# Tuning a minibinder against the phage regulatory protein Rha

The target is the phage regulatory protein Rha from Eubacteriales, or possibly one domain of it: MNNKFVQASMITDRSKQEPKRLSSREVYKMMNLKQHSDLLRKIDSINVDFRESKIAFSKYWVESTYKVEGQTREYREFLITKKGCEFLAHKTTGTKGNLFTDKYMDRFEEMENIT

The starting design is a helical minibinder of 74 residues: SPEERAHAAGVEQVARAAEALYRAFDDGGLTDEQHALAIRFIKAVSAAELTEDIDVPRLLRLFGEVQESIRRSQ

This is the structural model for those sequences.
Amino acid sequence: MNNKFVQASMITDRSKQEPKRLSSREVYKMMNLKQHSDLLRKIDSINVDFRESKIAFSKYWVESTYKVEGQTREYREFLITKKGCEFLAHKTTGTKGNLFTDKYMDRFEEMENIT
Amino acid sequence: SPEERAHAAGVEQVARAAEALYRAFDDGGLTDEQHALAIRFIKAVSAAELTEDIDVPRLLRLFGEVQESIRRSQ
């Protein structure tokens, strides 16, 4: 009997450390915002408030850039943790907040189940 | 202390500059030169925020380069 299953499972468990993050390019859609830039502006405004209150925001999101295939310009995005999504959900009331919470929780659970 | 107040005022000035620039940058109204200069400023602000070590004079100089490029194009 060839036990390739055991060897494959042992090889795949190497990196279990960094918090999972979702790009703001995905998150804004979950929030039912019309444009990615709407979320960028919302986070930029929150970060102004955090700085004035001396609250570090890196546990919620980190700024990053991305390139579109075939283009040379870089564009802004945020890489948003589960805690960051939770914070954004608290800023969103009613049904929209509930729907957003359902979606991002599914996505983070999905990422945690990948080995 | 007066030094801490001056630094805090400078941090506020950088924050306002970043907010104004982010809006223009995200809306796509910059030339290629302006865009590249803006990316340098944006990355410098992001690094400063991650380390909580904000070099205000440097950030304002980088912002000034963006403003100058915009002014020349008008």
């Amino acid at each position: 009997m060839n036990n390739k299953f055991v060897q494959a499972s042992m090889i795949t468990d190497r990196s279990k450390q960094e918090p999972k993050r979702l790009s703001s390019r995905e998150v804004y859609k979950m929030m039912n915002l019309k444009q990615h830039s709407d979320l960028l502006r919302k986070i930029d405004s929150i970060n102004v408030d955090f700085r004035e209150s001396k609250i570090a925001f890196s546990k919620y999101w980190v700024e990053s850039t991305y390139k579109v295939e075939g283009q040379t310009r870089e564009y802004r995005e945020f890489l948003i943790t589960k805690k960051g999504c939770e914070f954004l959900a608290h800023k969103t009331t009613g049904t929209k907040g509930n729907l957003f919470t359902d979606k991002y929780m599914d996505r983070f659970e999905e990422m945690e189940n990948i080995t | 202390s007066p030094e801490e107040r001056a630094h805090a005022a400078g941090v506020e000035q950088v924050a306002r500059a970043a907010e104004a620039l982010y809006r223009a940058f995200d809306d796509g109204g910059l030339t290629d030169e302006q865009h590249a200069l803006a990316i340098r400023f944006i990355k410098a602000v992001s690094a400063a925020e991650l380390t909580e070590d904000i070099d205000v004079p440097r950030l304002l100089r980088l912002f000034g380069e963006v403003q100058e490029s915009i002014r020349r194009s008008q």

The site is rich in charged side chains. On the target, L40, R41, D44, V48 and R51 form a helical stretch, E63, T65, Y75 and R76 lie on strands, and F57, R73 and E74 sit in loops. The binder's first helix sets Y22, F25 and D26 against target R76, while its D27 pairs with target R41. Its second helix spans the site, from D32 at target R73 to E49 at target R51.

All structures and outcomes here are computed, with effects judged by comparing predicted interfaces, and none is measured. Each candidate is made from, and compared with, the best design so far, called the reference. Edits always refer to the binder.

1. F25V/I39L on this target: a large predicted improvement. In the first helix, F25 lies against target Y75 and R76, and the smaller valine keeps only the arginine. In the second helix, leucine at 39 retains the contact with target E74 and also reaches target T65. The binder shifts, giving E19 a salt bridge to target R51 and costing H35 its hydrogen bond to target R73. Removing the bulky ring may let the helices settle more comfortably, but the effects of the two edits cannot be separated. Both enter the new reference.

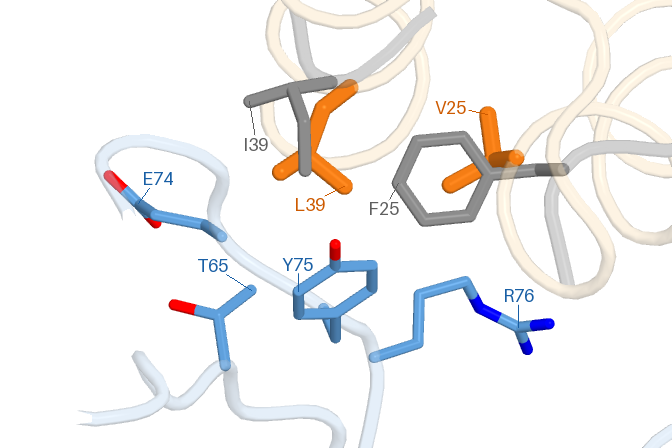
F25V and I39L beside target T65, E74, Y75 and R76, with old side chains in gray, new ones in orange and target residues in blue. Throughout, dashed lines are the polar contacts of just the one model drawn; some don't hold up in repeat predictions, and the text doesn't count them.

2. Taken as a pair, Y22D/K43T appears to strongly disfavor predicted binding. In the reference, Y22 on the first helix rests on target D44 and R76, while K43 on the second touches target T65 and forms a salt bridge with target E74. The candidate cannot be placed reliably, so its contacts are unknown. Plausibly, aspartate brings an unwelcome negative charge near target D44 just as threonine removes a favorable charge pair. Neither edit is kept.

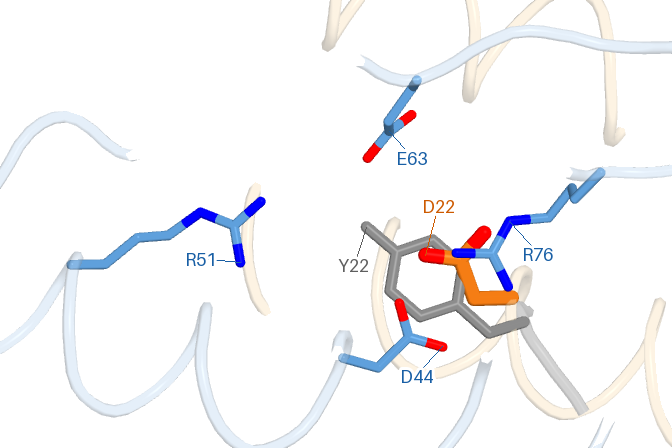
Y22D laid onto the reference pose, near target D44, R51, E63 and R76.

3. Basically, D27H pushes predicted binding sharply downward. D27, at the end of the first helix, forms a salt bridge with target R41, whereas the mostly neutral histidine finds no lasting partner. The binder moves, and E19 loses its pairing with target R51. New contacts appear, including a hydrogen bond from E49 to target S58, but evidently do not compensate. The acid probably helps hold this reference in position, and it stays.

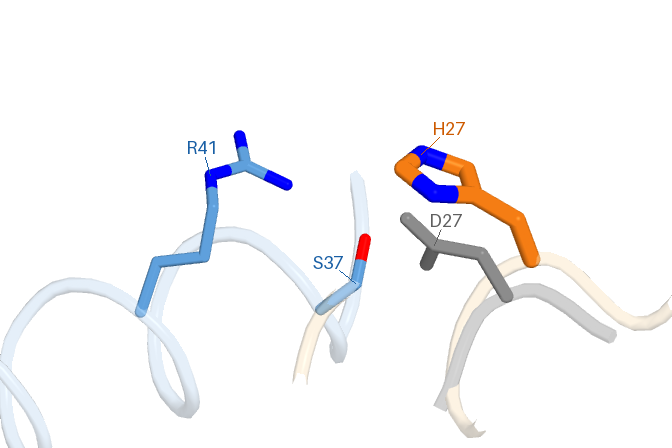
D27H with target S37 and R41.

4. I42M at this site: a probable impairment of modelled binding. I42, in the middle of the second helix, only grazes target E63. The longer methionine presses against target E63 and R76, but elsewhere E19 loses target R51, H35 loses target Y75 and K43 loses target T65. Extra reach at this spot seems to come at the expense of the wider fit. The reference keeps isoleucine.

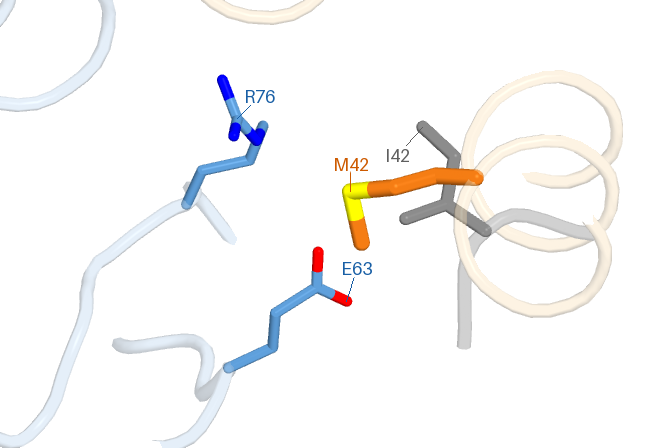
I42M next to target E63 and R76.

5. Taken together, E19Q/L39I appears to favor binding in the prediction. On the first helix, glutamine gives up the salt bridge from E19 to target R51, and instead hydrogen bonds to the backbone of target D44 and leans on target V48. Its amide can donate a hydrogen bond, which a charged glutamate cannot. Position 39 returns to its starting isoleucine, holding target E74 and letting go of target T65. Either edit could account for the gain, and both carry forward into the reference.

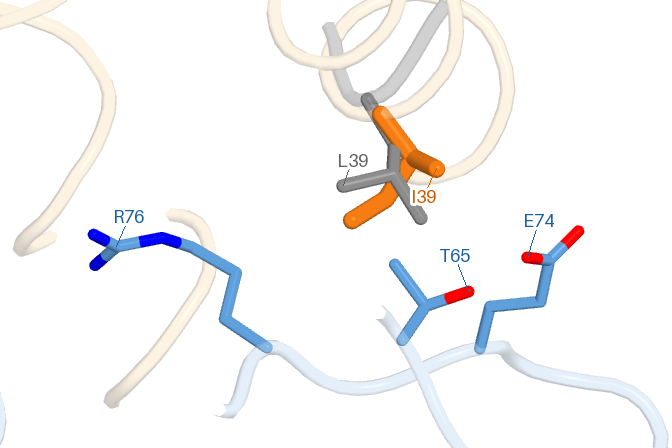
L39I among target T65, E74 and R76.

6. In short, I39L/A47G sends computed binding far downward. Leucine again adds target T65 to the contact with target E74, and position 47 has no consistent contact as either alanine or glycine. The contacts therefore do not explain the drop. Glycine tends to destabilize helices, and leucine at 39 has already served in a reference, so a loosened second helix is a reasonable suspect, though A47G is not tested alone. The reference stands.

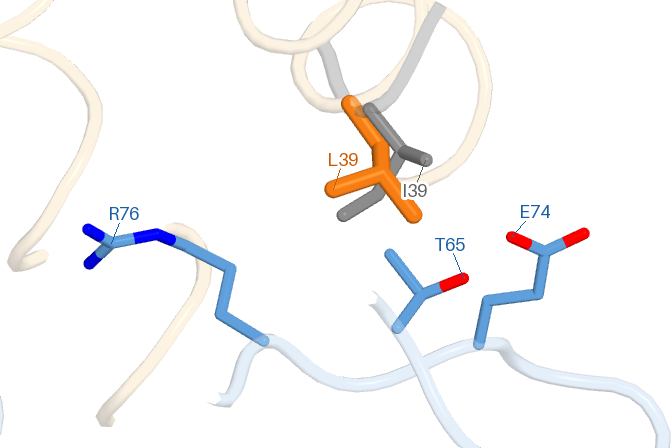
I39L with target T65, E74 and R76.

7. D26R/D32L on the target: a large predicted impairment. Both aspartates form salt bridges in the reference, D26 with target R76 and D32, at the start of the second helix, with target R73. No dependable arrangement emerges for the candidate. Arginine at 26 could ease the repulsion from nearby target D44, but it would also face a positive charge, and leucine at 32 has no charge to offer. Losing these pairings likely outweighs any relief, and both edits are dropped.

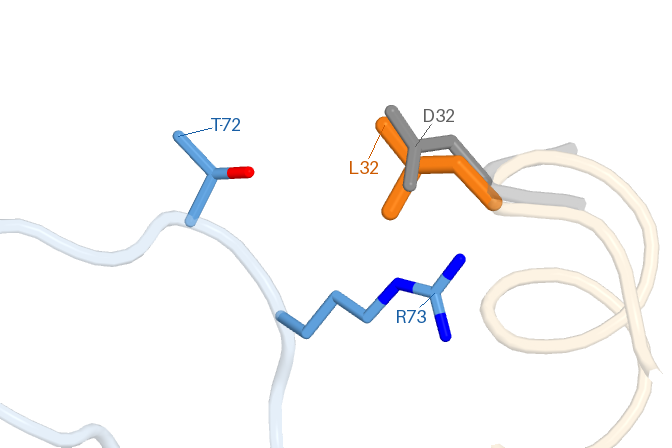
D32L overlaid on the reference pose, beside target T72 and R73.

8. As a pair, Y22F/R23Y appears to disfavor modelled binding. Phenylalanine lacks the tyrosine hydroxyl but still sits against target D44 and R76. Next door on the first helix, tyrosine at 23 replaces a positive charge near target R41 with a ring that rests on it. That looks like sensible chemistry, and the only loss elsewhere is between Q19 and target V48, so the contacts offer little explanation. The reference is unchanged.

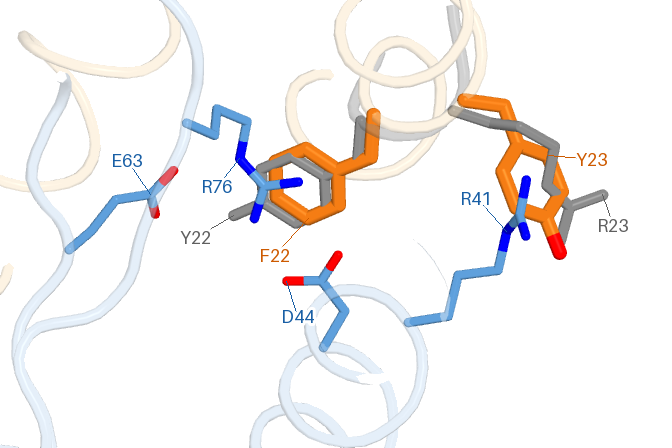
Y22F and R23Y facing target R41, D44, E63 and R76.

9. Basically, H35Q/I39T drives expected binding steeply downward. These second-helix positions cover the target's loop and adjoining strand: H35 nestles against target R73 and Y75 and hydrogen bonds to the backbone of target E74, which I39 also touches. The prediction leaves the candidate's placement uncertain. Trading a flat ring for a flexible amide, and isoleucine for a smaller polar residue, may leave this patch too loosely filled. Neither edit carries forward.

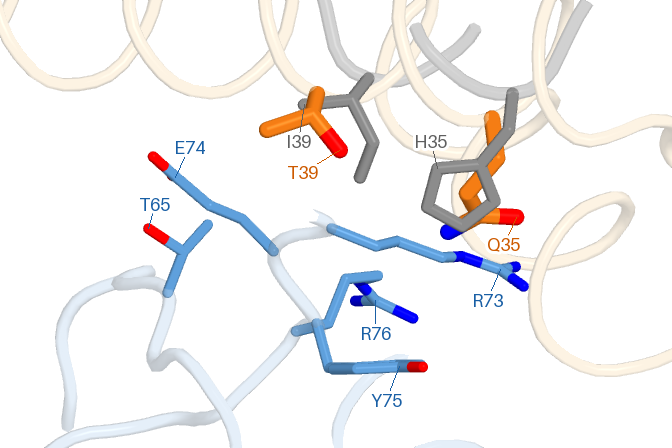
H35Q and I39T with target T65, R73, E74, Y75 and R76.

10. I42Y against Rha: a probable impairment, as computed. Where isoleucine just brushes target E63 and R76, tyrosine lies against both, adds target T65 and hydrogen bonds to the backbone of target S64 and E77. Meanwhile, Q19 and Y22 lose their contacts with target D44, and V25 comes off target R76. The large ring may be propping the first helix away, so a richer local environment need not mean a better interface. Isoleucine remains.

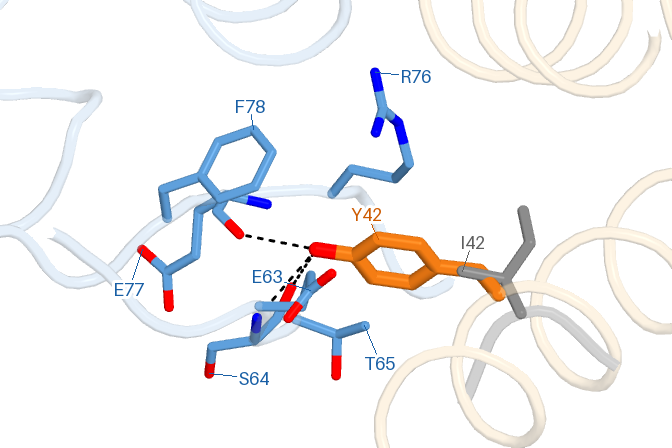
I42Y surrounded by target E63, S64, T65, R76, E77 and F78.

11. Taken together, H35R/V56L appears to weigh heavily against predicted binding. V56, in the third helix, has no stable contact with the target, while H35 fits against target R73, E74 and Y75. The candidate has no trustworthy bound structure to inspect. A long, positive side chain beside target R73 is a plausible problem, although an effect of leucine on the binder's own fold cannot be excluded. Both edits are left behind.

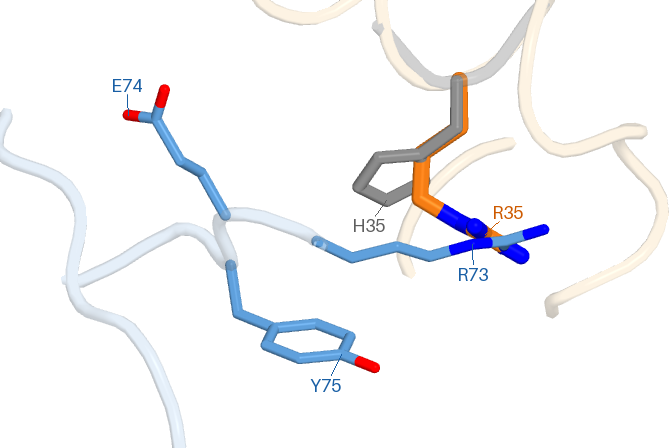
H35R placed on the reference pose, near target R73, E74 and Y75.

12. Put simply, Y22R pushes predicted binding upward. Tyrosine lies against target D44 and R76. Arginine stays against target R76 and reaches target E63 to form a salt bridge, and S46 now hydrogen bonds to that same glutamate. There are apparent costs: the new positive charge sits near target R51 and R76, and Q19 loses its hold on target D44 and V48. The polar contacts around target E63 seem to be worth more. This candidate becomes the reference.

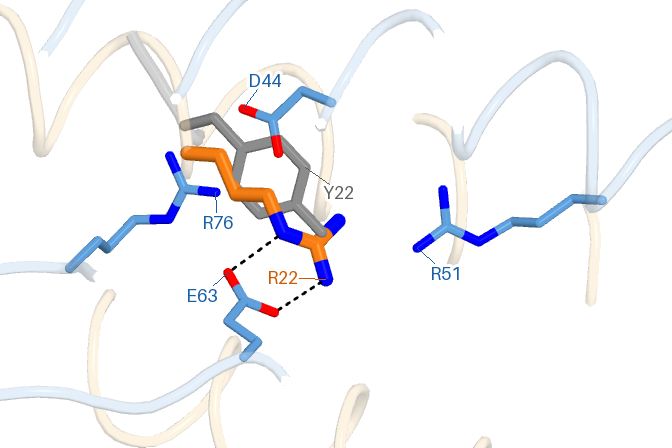
Y22R amid target D44, R51, E63 and R76.

13. D26E/D53N on the target: a probable wash in the prediction. Glutamate at 26 preserves the salt bridge to target R76, rests on target L40 and no longer sits close to target D44. Against that, H35 slips off target Y75, and I39 loses a contact it has in this reference with target T65. Position 53, in a binder loop, has no regular partner either way. Keeping the negative charge at 26 may matter more than side-chain length. With no clear gain, the reference stays.

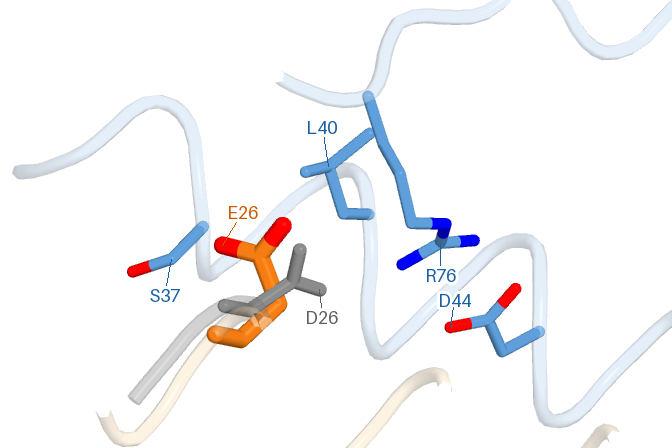
D26E beside target S37, L40, D44 and R76.

14. In combination, R22W/R23Q appears to greatly disfavor computed binding. Tryptophan settles on target Y75 and R76 but cannot replace the salt bridge to target E63. Glutamine at 23 removes the like charge near target R41 and hardly reaches that residue. The binder repositions, and neither V25 nor D26 remains packed against target R76. The lost charge pair and the bulky ring are likely contributors, though R23Q may share the responsibility. Neither edit is adopted.

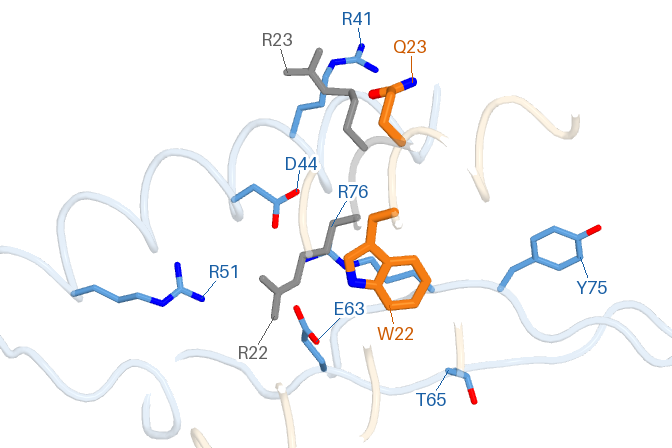
R22W and R23Q with target R41, D44, R51, E63, T65, Y75 and R76.

15. Basically, I42R pulls modelled binding a long way down. In place of isoleucine's light touch, arginine forms a salt bridge with target E63 and lies against the like-charged target R76. R22 loses its own bridge to target E63 and pairs with target D44 instead. The two binder arginines seem to compete for one glutamate while crowding positive charge around target R76. The reference retains I42.

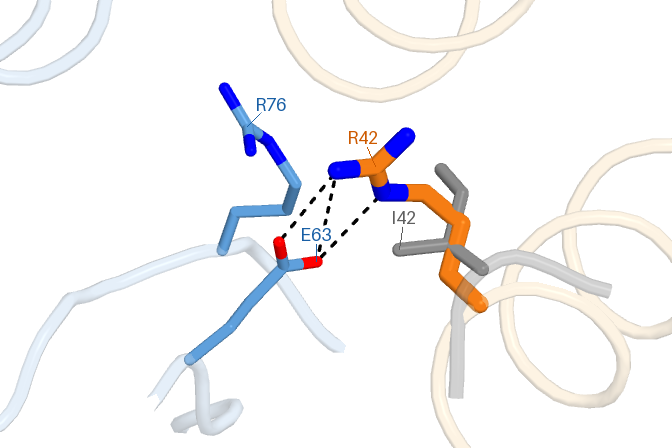
I42R with target E63 and R76.

16. I39E/L50K at this site: a severe predicted impairment. In the reference, I39 covers target T65 and E74, and L50, at the end of the second helix, skims target S58 and V62. The candidate yields no convincing placement. Glutamate at 39 would put a negative charge against target E74, and lysine would bring a charge near the nonpolar target V62, so either could be costly. Both edits are set aside.

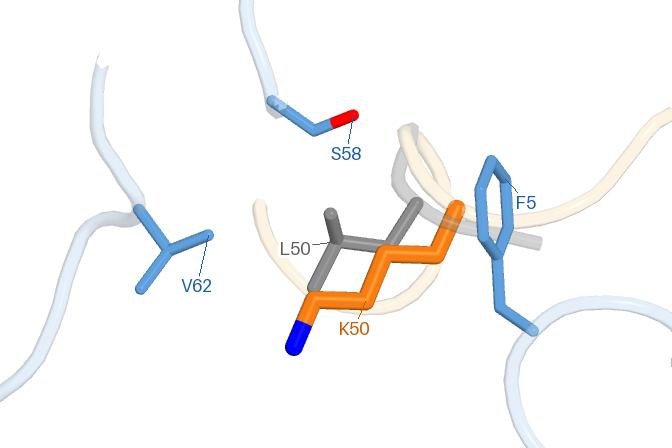
L50K superimposed on the reference pose, near target F5, S58 and V62.

The best design overall is candidate 12, which carries E19Q/Y22R/F25V relative to the start. It has a confidently modelled interface and ranks far above the starting design in predicted binding.

Its sequence is: SPEERAHAAGVEQVARAAQALRRAVDDGGLTDEQHALAIRFIKAVSAAELTEDIDVPRLLRLFGEVQESIRRSQ

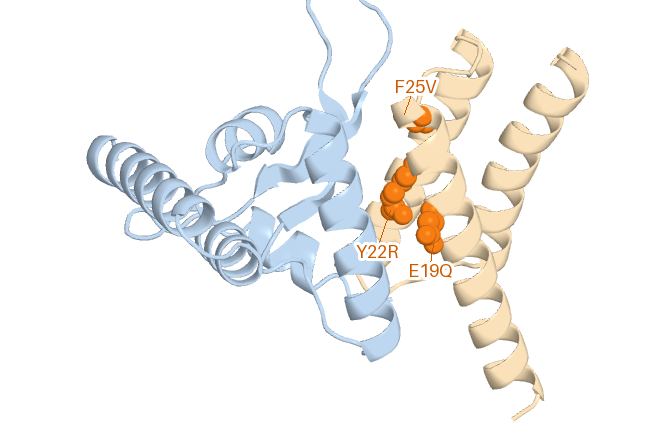
The whole final complex, with the target in pale blue, the binder in pale orange and the side chains that differ from the start as orange spheres.

The predictions favor a binder that answers this target's charges position by position. On the first helix, that means arginine at 22 for target E63 and an acid at 26, either aspartate or glutamate, for target R76. Valine at 25 and glutamine at 19 belong to improved designs, although neither is tested alone. Aspartate at 27 is preferred over histidine, even though its bridge to target R41 is not among the final contacts.

On the second helix, the favored design pairs D32 with target R73, K43 with target E74 and E49 with target R51, while the small S46 hydrogen bonds to target E63. A histidine ring at 35 and a branched hydrophobic residue at 39 supply the packing, and the backbone of L30, in the preceding loop, holds target R73.

The predictions argue most directly against longer or bulkier side chains at 42, where methionine, tyrosine and arginine all add local contacts and still rank below isoleucine. Paired edits also caution against an acid or tryptophan at 22, removing the acids at 26 and 32, replacing H35, polar residues at 39 and glycine within the second helix. On this surface, a new contact is best judged by what it costs the rest of the interface.